Biochemist: How does a small protein hold on to a surface where greasy side chains lie among charged ones? It has to cover the former without stranding the latter away from water. Our target is an ABM domain-containing protein from Actinoplanes, and the binder is a 64-residue minibinder.

The target sequence: MAVFRILEATARPGAVARLSDLVVRQEQDIVARAPGIVFVQSLRSGDRVMAVSSWASVEDMQRYLDRPETGDFYRALPELLMGVPSVRTYEVISP

The starting binder: MSREELLRMLKRRLRRMRKNFPREYAEIKKRGPKAADGEMTAREFKAFFEGWEARYVSLIEKLE

Predicted structure:
């Protein structure tokens, strides 16, 4: 079953460039190369950054989430964020 | 706020975070493979907590 996973986070004052770089680097180096990836896009509005990924299956997405590099990504976030990231997985309901 | 008061506050927050983590982690793990329906997985949550812990430890060390 195909899914989307969306991470959204607000940067600390002065940290949006660094947060954007971190998110884009994770996308280009890891997510875009992951087995089962369908779509990736990193987005920004002011101090908010959104990472969108789409996966052919939940299982493929879960394998990515379990990689050490994904842990490294999450460990780097608190220094750059106001608070906790919003993360949510959506089922694809349109053809 | 004095240096001493700030240091005490940071240590209290770190202690609270460490105390609460096992319960929160266990609850997330009980949800199992709910990545399709959940927020952070247990693994993501643990990694994020480790980042917060390291930040507080670093701040405390700079003040001591």
């Amino acid at each position: 079953m195909a899914v989307f996973r969306i991470l959204e986070a607000t940067a600390r004052p002065g940290a949006v460039a660094r947060l954007s770089d971190l998110v884009v680097r994770q996308e280009q180096d890891i997510v875009a190369r992951a087995p089962g990836i369908v779509f990736v896009q990193s987005l920004r509005s002011g101090d908010r950054v959104m990472a969108v990924s789409s996966w052919a299956s939940v299982e493929d997405m879960q394998r990515y989430l379990d990689r050490p590099e994904t842990g490294d990504f999450y460990r780097a976030l608190p220094e750059l964020l106001m608070g906790v990231p919003s993360v949510r997985t959506y089922e694809v309901i349109s053809p | 706020m004095s240096r001493e008061e700030l240091l005490r506050m940071l240590k209290r927050r770190l202690r609270r975070m460490r105390k609460n983590f096992p319960r929160e982690y266990a609850e997330i793990k009980k949800r199992g493979p709910k990545a399709a329906d959940g927020e952070m997985t247990a693994r993501e949550f643990k990694a994020f907590f480790e980042g917060w812990e390291a930040r507080y430890v670093s701040l405390i060390e700079k003040l001591e």

Structural biologist: Every structure and effect we discuss is a prediction, and none rests on a binding measurement. The starting binder meets the target with a loop and its second helix. Each design changes the best binder so far, the baseline, and is compared with it.

Biochemist: What comes of Ala36Asp, Thr41Leu and Glu44Ser?

Structural biologist: They are predicted to destabilize the complex severely. In the baseline, binder Glu44 forms a salt bridge with target Arg5, rests against Leu65 and Tyr74, and hydrogen-bonds to that tyrosine, while the other two positions only graze the target. Serine is short and uncharged, a plausible cause, but the design has no reliable placement to inspect.

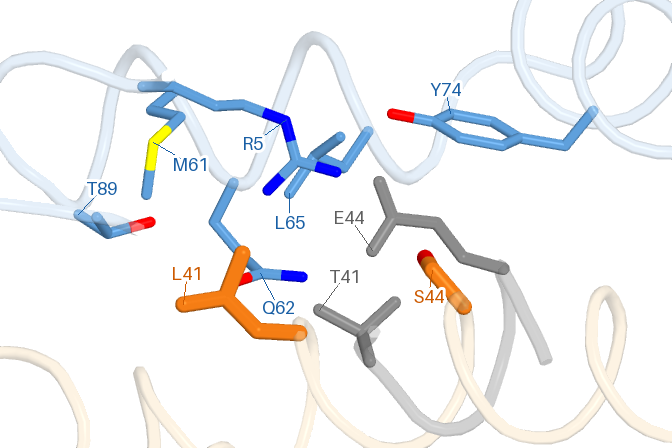
Glu44Ser and Thr41Leu near target Arg5, Leu65 and Tyr74, with old side chains gray, new ones orange and target residues blue. In every panel, a dashed line is a polar contact in that particular model; only those that persist from model to model count as bonds in the text.

Biochemist: And Ala35Leu, Ala47Met and Glu50Asp?

Structural biologist: That design comes out behind, with an uncertain binding mode. Binder Ala47 lies against target Gly71 and Arg75, where methionine may be too bulky, and aspartate may fall short of Glu50's salt bridge to Arg75. Ala35 has no lasting contact to lose.

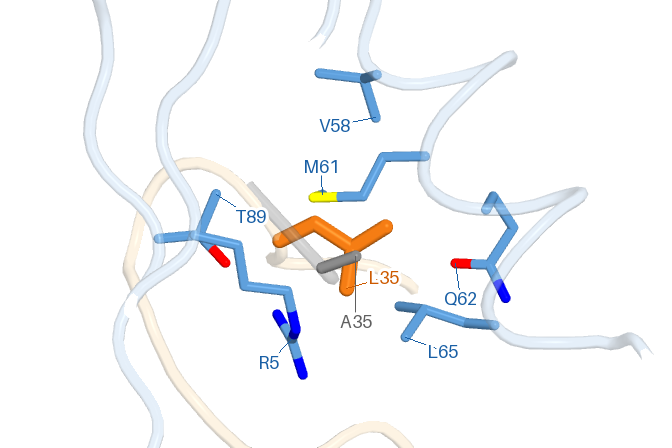
Ala35Leu with target Val58, Met61 and Thr89.

Biochemist: What about Met40Asp, Phe48Tyr and Trp52Phe?

Structural biologist: This is expected to be a much weaker binder, and it finds no dependable position. Binder Met40 normally covers target Tyr74 and Val87, Phe48 nestles among target Leu77, Pro78, Val84 and Pro85, and Trp52 meets Pro78. Adding a charge and a hydroxyl to this largely nonpolar surface is probably costly.

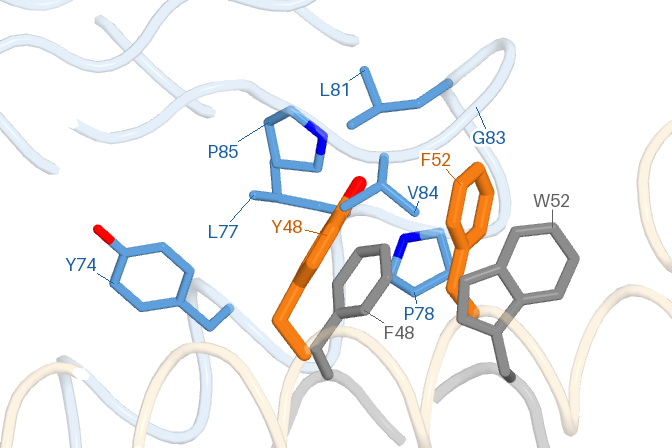
Phe48Tyr and Trp52Phe by target Leu77, Pro78, Val84 and Pro85.

Biochemist: How do Glu44Gln, Phe48Tyr and Glu50Gln fare?

Structural biologist: They fall far behind in the prediction, leaving no trustworthy arrangement. Glutamine keeps glutamate's size but cannot form the salt bridges to target Arg5 and Arg75. The tyrosine could also be responsible.

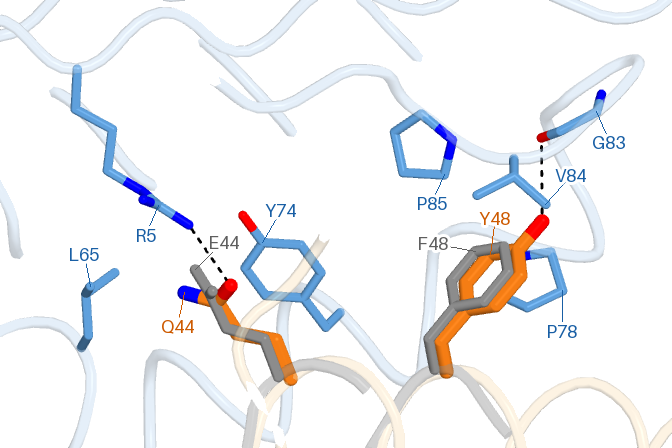
Phe48Tyr and Glu44Gln with target Arg5, Tyr74 and Pro85.

Biochemist: And Ala35Arg, Glu50Arg and Arg55Val?

Structural biologist: Predicted binding is about the same, so the baseline stays. Binder Arg50 still leans on target Arg75 without a salt bridge, and Arg35 skims target Arg88. Val55 removes a positive charge near target Arg12 and touches Glu79, so gain and loss may cancel.

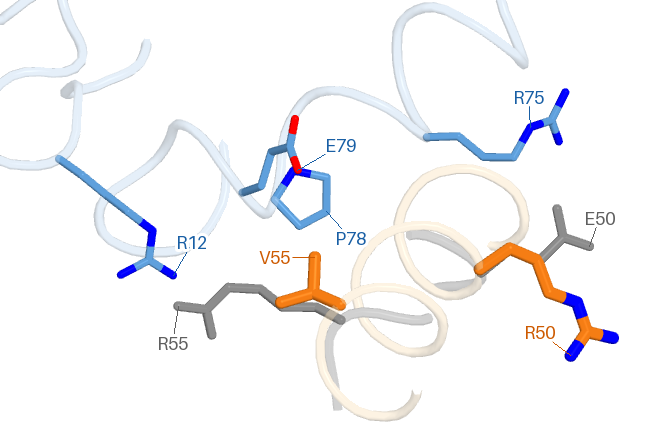
Arg55Val and Glu50Arg near target Arg12, Arg75 and Glu79.

Biochemist: What does Arg43Ser do alone?

Structural biologist: The modelled interface improves. The arginine merely rests on target Asp66, whereas serine hydrogen-bonds to Asp66 and to the backbone of target Leu65. A short polar group seems to fit here better than a long one of complementary charge. This becomes the baseline.

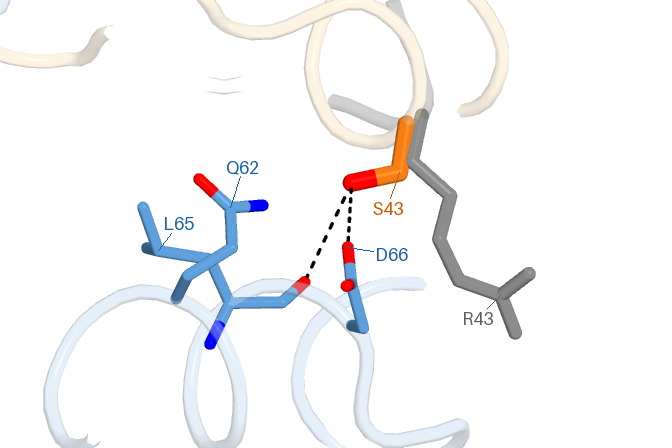
Arg43Ser beside target Leu65 and Asp66.

Biochemist: And Arg55Trp?

Structural biologist: It is predicted to boost binding and is carried forward. Binder Arg55 touches target Glu79 but sits near the like-charged Arg12. Tryptophan spreads over target Arg12, Pro78 and Glu79, probably replacing repulsion with broad packing.

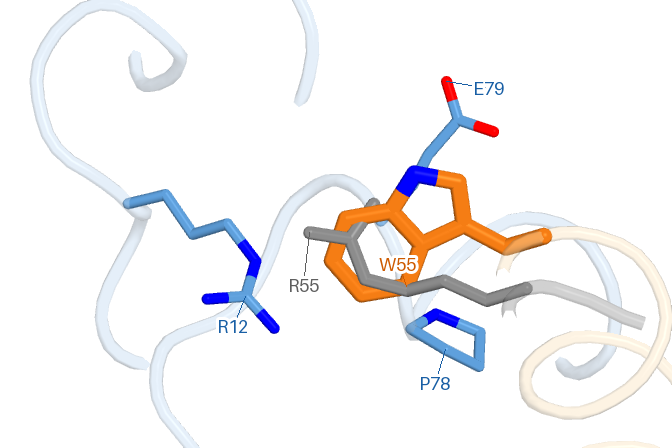
Arg55Trp with target Arg12, Pro78 and Glu79.

Biochemist: What follows from Lys34Met, Ala47Asn and Trp52Gln?

Structural biologist: Together they are predicted to stabilize the complex, and all join the baseline. In the binder's loop, Lys34 has no stable partner, but methionine settles among target Met1, Val3, Val58, Thr89, Tyr90 and Glu91. Nearby, binder Pro33 reaches target Val58, Asp37 pairs with target Arg88, and Gly38 bonds backbone to backbone with target Val87. On the helix, Asn47 stays against target Gly71 and adds a hydrogen bond to Arg75, while Gln52 keeps the contact with target Pro78. Methionine may anchor the loop, though its share is not isolated.

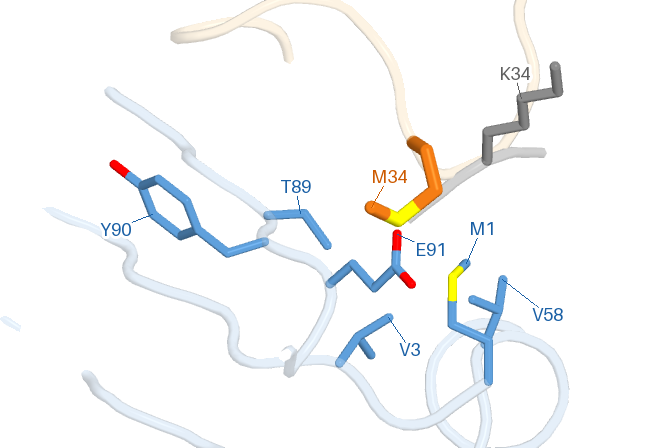
Lys34Met among target Met1, Val3, Val58 and Tyr90, with the old binder laid onto the new pose.

Biochemist: How about Ala35Thr, Ala36Ser and Glu39Arg?

Structural biologist: This design comes out ahead and becomes the baseline. Neither alanine has a steady contact, but Thr35 makes a backbone-to-backbone hydrogen bond with target Thr89, and Ser36 a backbone hydrogen bond to target Arg88. Binder position 39 gives up its backbone bond to target Val87, and Asp37 its salt bridge. The loop may simply lie better along the target's strand.

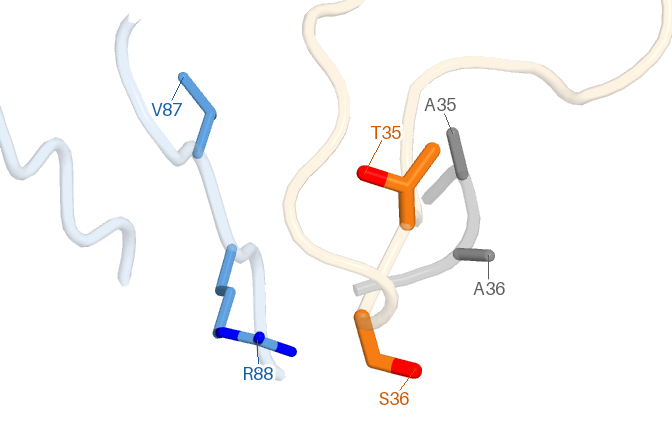
Ala36Ser and Ala35Thr near target Val87 and Arg88.

Biochemist: And Ser2Thr, Asn20Glu and Phe21Tyr?

Structural biologist: The prediction is essentially level, so they are not kept. None of these positions engages the target before or after. Elsewhere, binder Thr35 gains a hydrogen bond to the backbone of target Val87, and Met34 leaves target Val58.

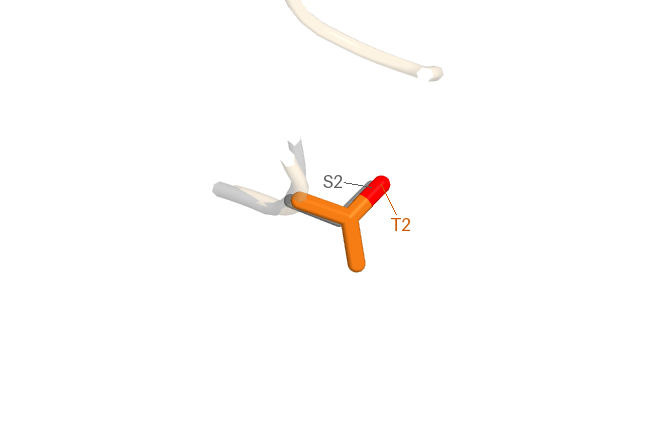
Ser2Thr, with no target residue close enough to be drawn.

Biochemist: What happens with Met40Arg?

Structural biologist: It is predicted to diminish binding. Methionine now lies on target Tyr74 and Pro85; arginine leaves Tyr74 and lies along Val84, Pro85 and Val87. Binder Met34 also loses target Tyr90, and Thr35 its bond to target Thr89. A charge on this nonpolar patch seems to unsettle the loop.

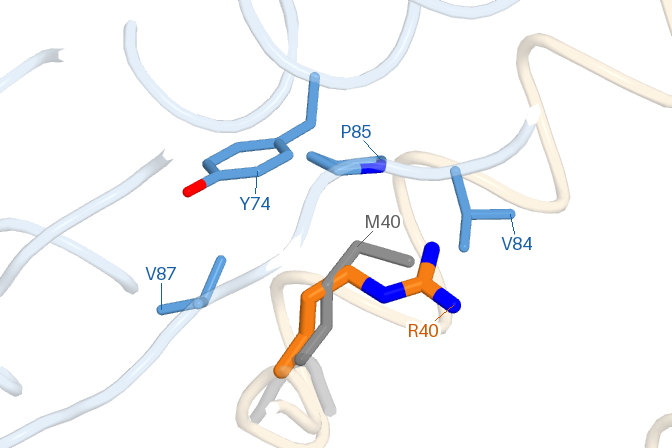
Met40Arg with target Tyr74, Val84, Pro85 and Val87.

Biochemist: And Ser58Lys?

Structural biologist: Expected binding hardly moves, and the baseline stands. Serine has no regular partner, while lysine forms a salt bridge with target Glu79. Such a pair may gain little when water already satisfies both charges.

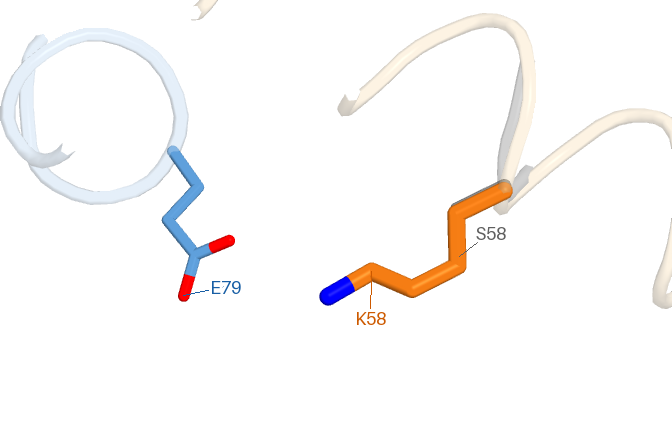
Ser58Lys beside target Glu79.

Biochemist: What of Ser43Asp, Glu44Arg and Gln52Glu?

Structural biologist: The modelled interface deteriorates sharply, and the binder's position becomes uncertain. In the baseline geometry, Asp43 would face target Asp66 and Arg44 would face target Arg5, probably turning a hydrogen bond and a salt bridge into repulsions. Glu52 would also put a charge by target Pro78.

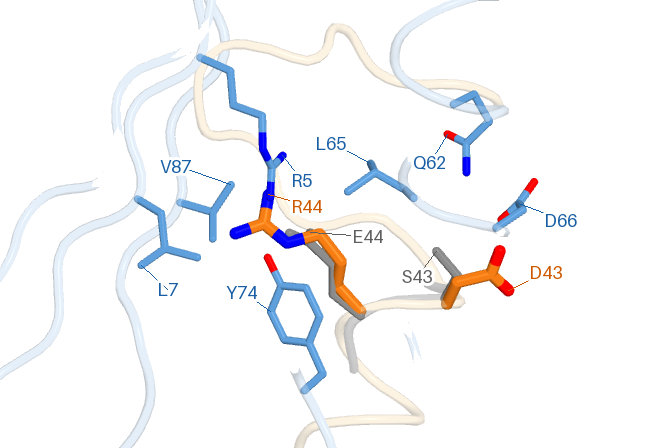
Glu44Arg and Ser43Asp near target Arg5, Asp66 and Tyr74, with the variant laid onto the earlier pose.

Biochemist: And Asp37Asn, Arg39Gly and Phe48Asn?

Structural biologist: A far weaker binder is expected. Asn48 only brushes the nonpolar patch that phenylalanine covers. Asn37 and Gly39 make backbone hydrogen bonds to target Arg88 and Val87, but those from binder Thr35, Ser36 and Gly38 disappear. Both the missing ring and the rearranged loop could matter.

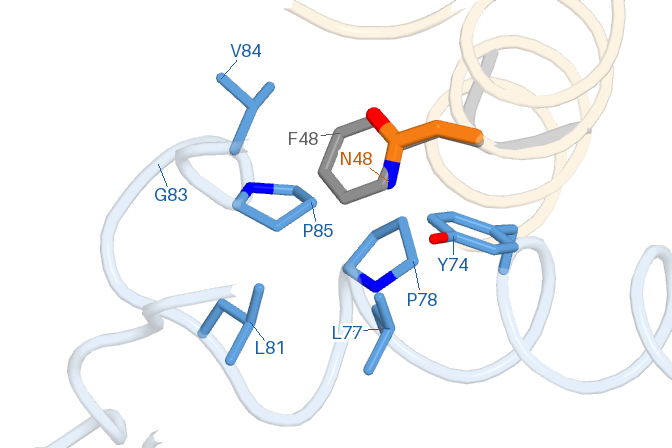
Phe48Asn amid target Leu77, Pro78, Val84 and Pro85.

Biochemist: Where do Met34Trp, Ser43Tyr and Phe48Val land?

Structural biologist: Far behind in the prediction. Trp34 touches target Val58, Met61 and Thr89 but misses Met1, Val3, Tyr90 and Glu91. Tyr43 rests on target Asp66 and Gly71 without serine's hydrogen bond, and Val48 reaches only target Tyr74 and Pro85. The loop's backbone bonds shift too, and binder Arg39 approaches the like-charged target Arg88. Shape seems to matter as well as greasiness.

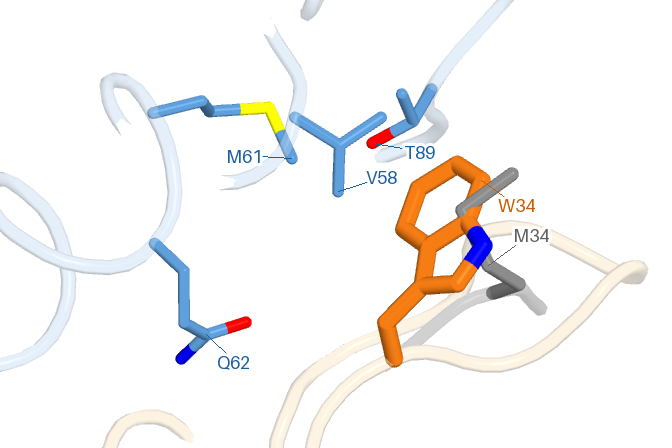
Met34Trp by target Val58, Met61 and Thr89, with the old binder laid onto the new pose.

Biochemist: What about Glu44Asn, Phe48Val and Gly51Ile?

Structural biologist: They are predicted to destabilize the complex greatly, with no credible placement. The shorter side chains probably forfeit the salt bridge to target Arg5 and much nonpolar packing, while isoleucine adds bulk where glycine just grazes target Arg75 and Pro78.

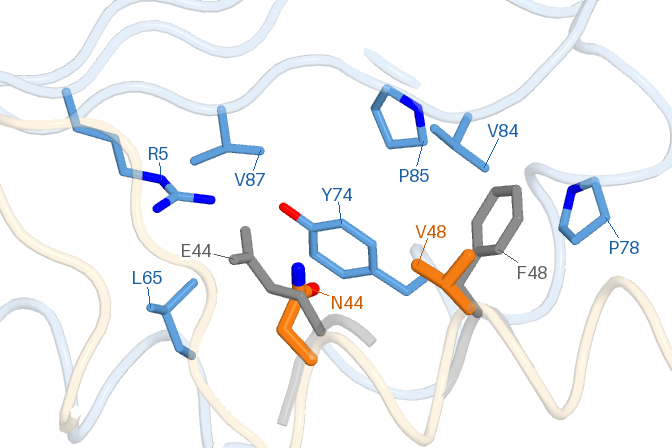
Phe48Val and Glu44Asn near target Arg5, Tyr74 and Pro85, with the variant laid onto the earlier pose.

Biochemist: And Gly51Glu by itself?

Structural biologist: That one change is predicted to diminish binding drastically, and no clear binding mode remains. Glycine's faint contacts with target Arg75 and Pro78 don't explain so large a loss. My inference is that having no side chain lets the binder's helix approach closely, and glutamate obstructs it.

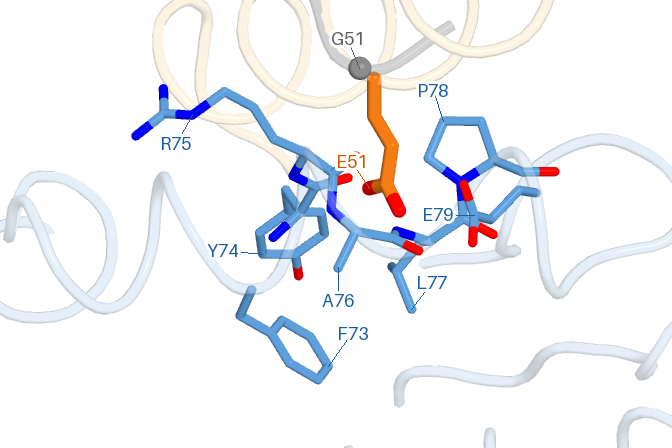
Gly51Glu by target Arg75 and Pro78, with the variant laid onto the earlier pose.

Biochemist: How do Ser36Tyr, Met40Leu and Glu44Arg turn out?

Structural biologist: The design is expected to bind far more weakly and cannot be placed with confidence. Arginine at binder position 44 again would confront target Arg5. The other changes might disturb the loop's contacts with target Arg88, Tyr74 and Pro85.

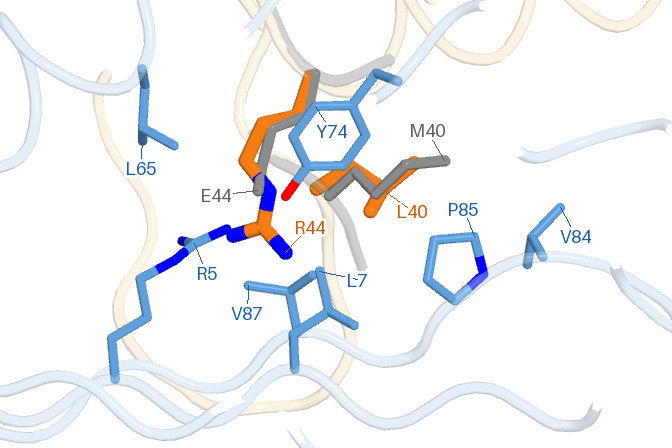
Glu44Arg and Met40Leu near target Arg5, Tyr74 and Pro85, with the variant laid onto the earlier pose.

Biochemist: And Gly38Pro, Thr41Ile and Glu44Gln?

Structural biologist: The modelled interface deteriorates badly, although much survives. Pro38 retains the backbone bond to target Val87 and meets Arg88, Ile41 sits more firmly on target Leu65, and Gln44 hydrogen-bonds to target Arg5. Missing are position 44's salt bridge and its hydrogen bond to target Tyr74, and binder Pro33 replaces Thr35 in bonding to target Thr89. The lost charge is a likely contributor, but proline may also constrain the loop.

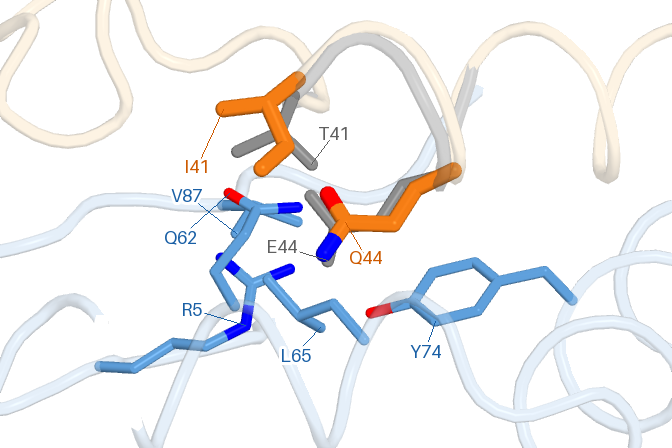
Glu44Gln and Thr41Ile with target Arg5, Leu65 and Tyr74.

Biochemist: Which design is best overall?

Structural biologist: The one carrying Lys34Met, Ala35Thr, Ala36Ser, Glu39Arg, Arg43Ser, Ala47Asn, Trp52Gln and Arg55Trp. It is expected to be a much stronger binder than the start, and its interface is confidently modelled.

Its sequence: MSREELLRMLKRRLRRMRKNFPREYAEIKKRGPMTSDGRMTASEFKNFFEGQEAWYVSLIEKLE

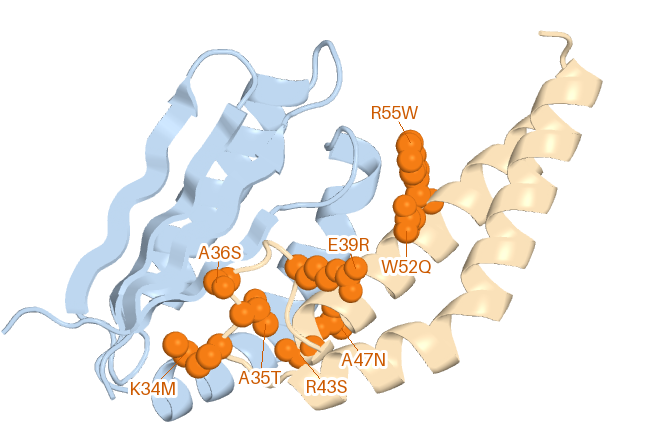
The whole final complex, with the target pale blue, the binder pale orange and side chains that differ from the start as orange spheres.

Biochemist: So what does this target want from a binder?

Structural biologist: The predictions favor a loop and a helix working together. In the binder's loop, they favor flexible nonpolar side chains, Met34 by target Val3 and Tyr90 and Met40 by target Tyr74 and Pro85. Between them, positions 35, 36 and 38 make backbone hydrogen bonds along the target strand from Val87 to Thr89.

On the helix, they favor acidic Glu44 facing target Arg5 and Tyr74, and aromatic Phe48 on the target patch around Leu77 and Val84. Every design replacing either falls far behind, though always with other changes present. Single changes support small, polar Ser43 beside target Asp66, broad, neutral Trp55 by target Arg12, and glycine over glutamate at 51. Binder Asn47 and Glu50 supply polar partners for target Arg75, although that salt bridge appears negotiable.

The predictions argue against charge at binder position 40, bulk or charge at 51, a smaller or more polar residue at 48, and like charges facing target Arg5, Arg12 or Asp66.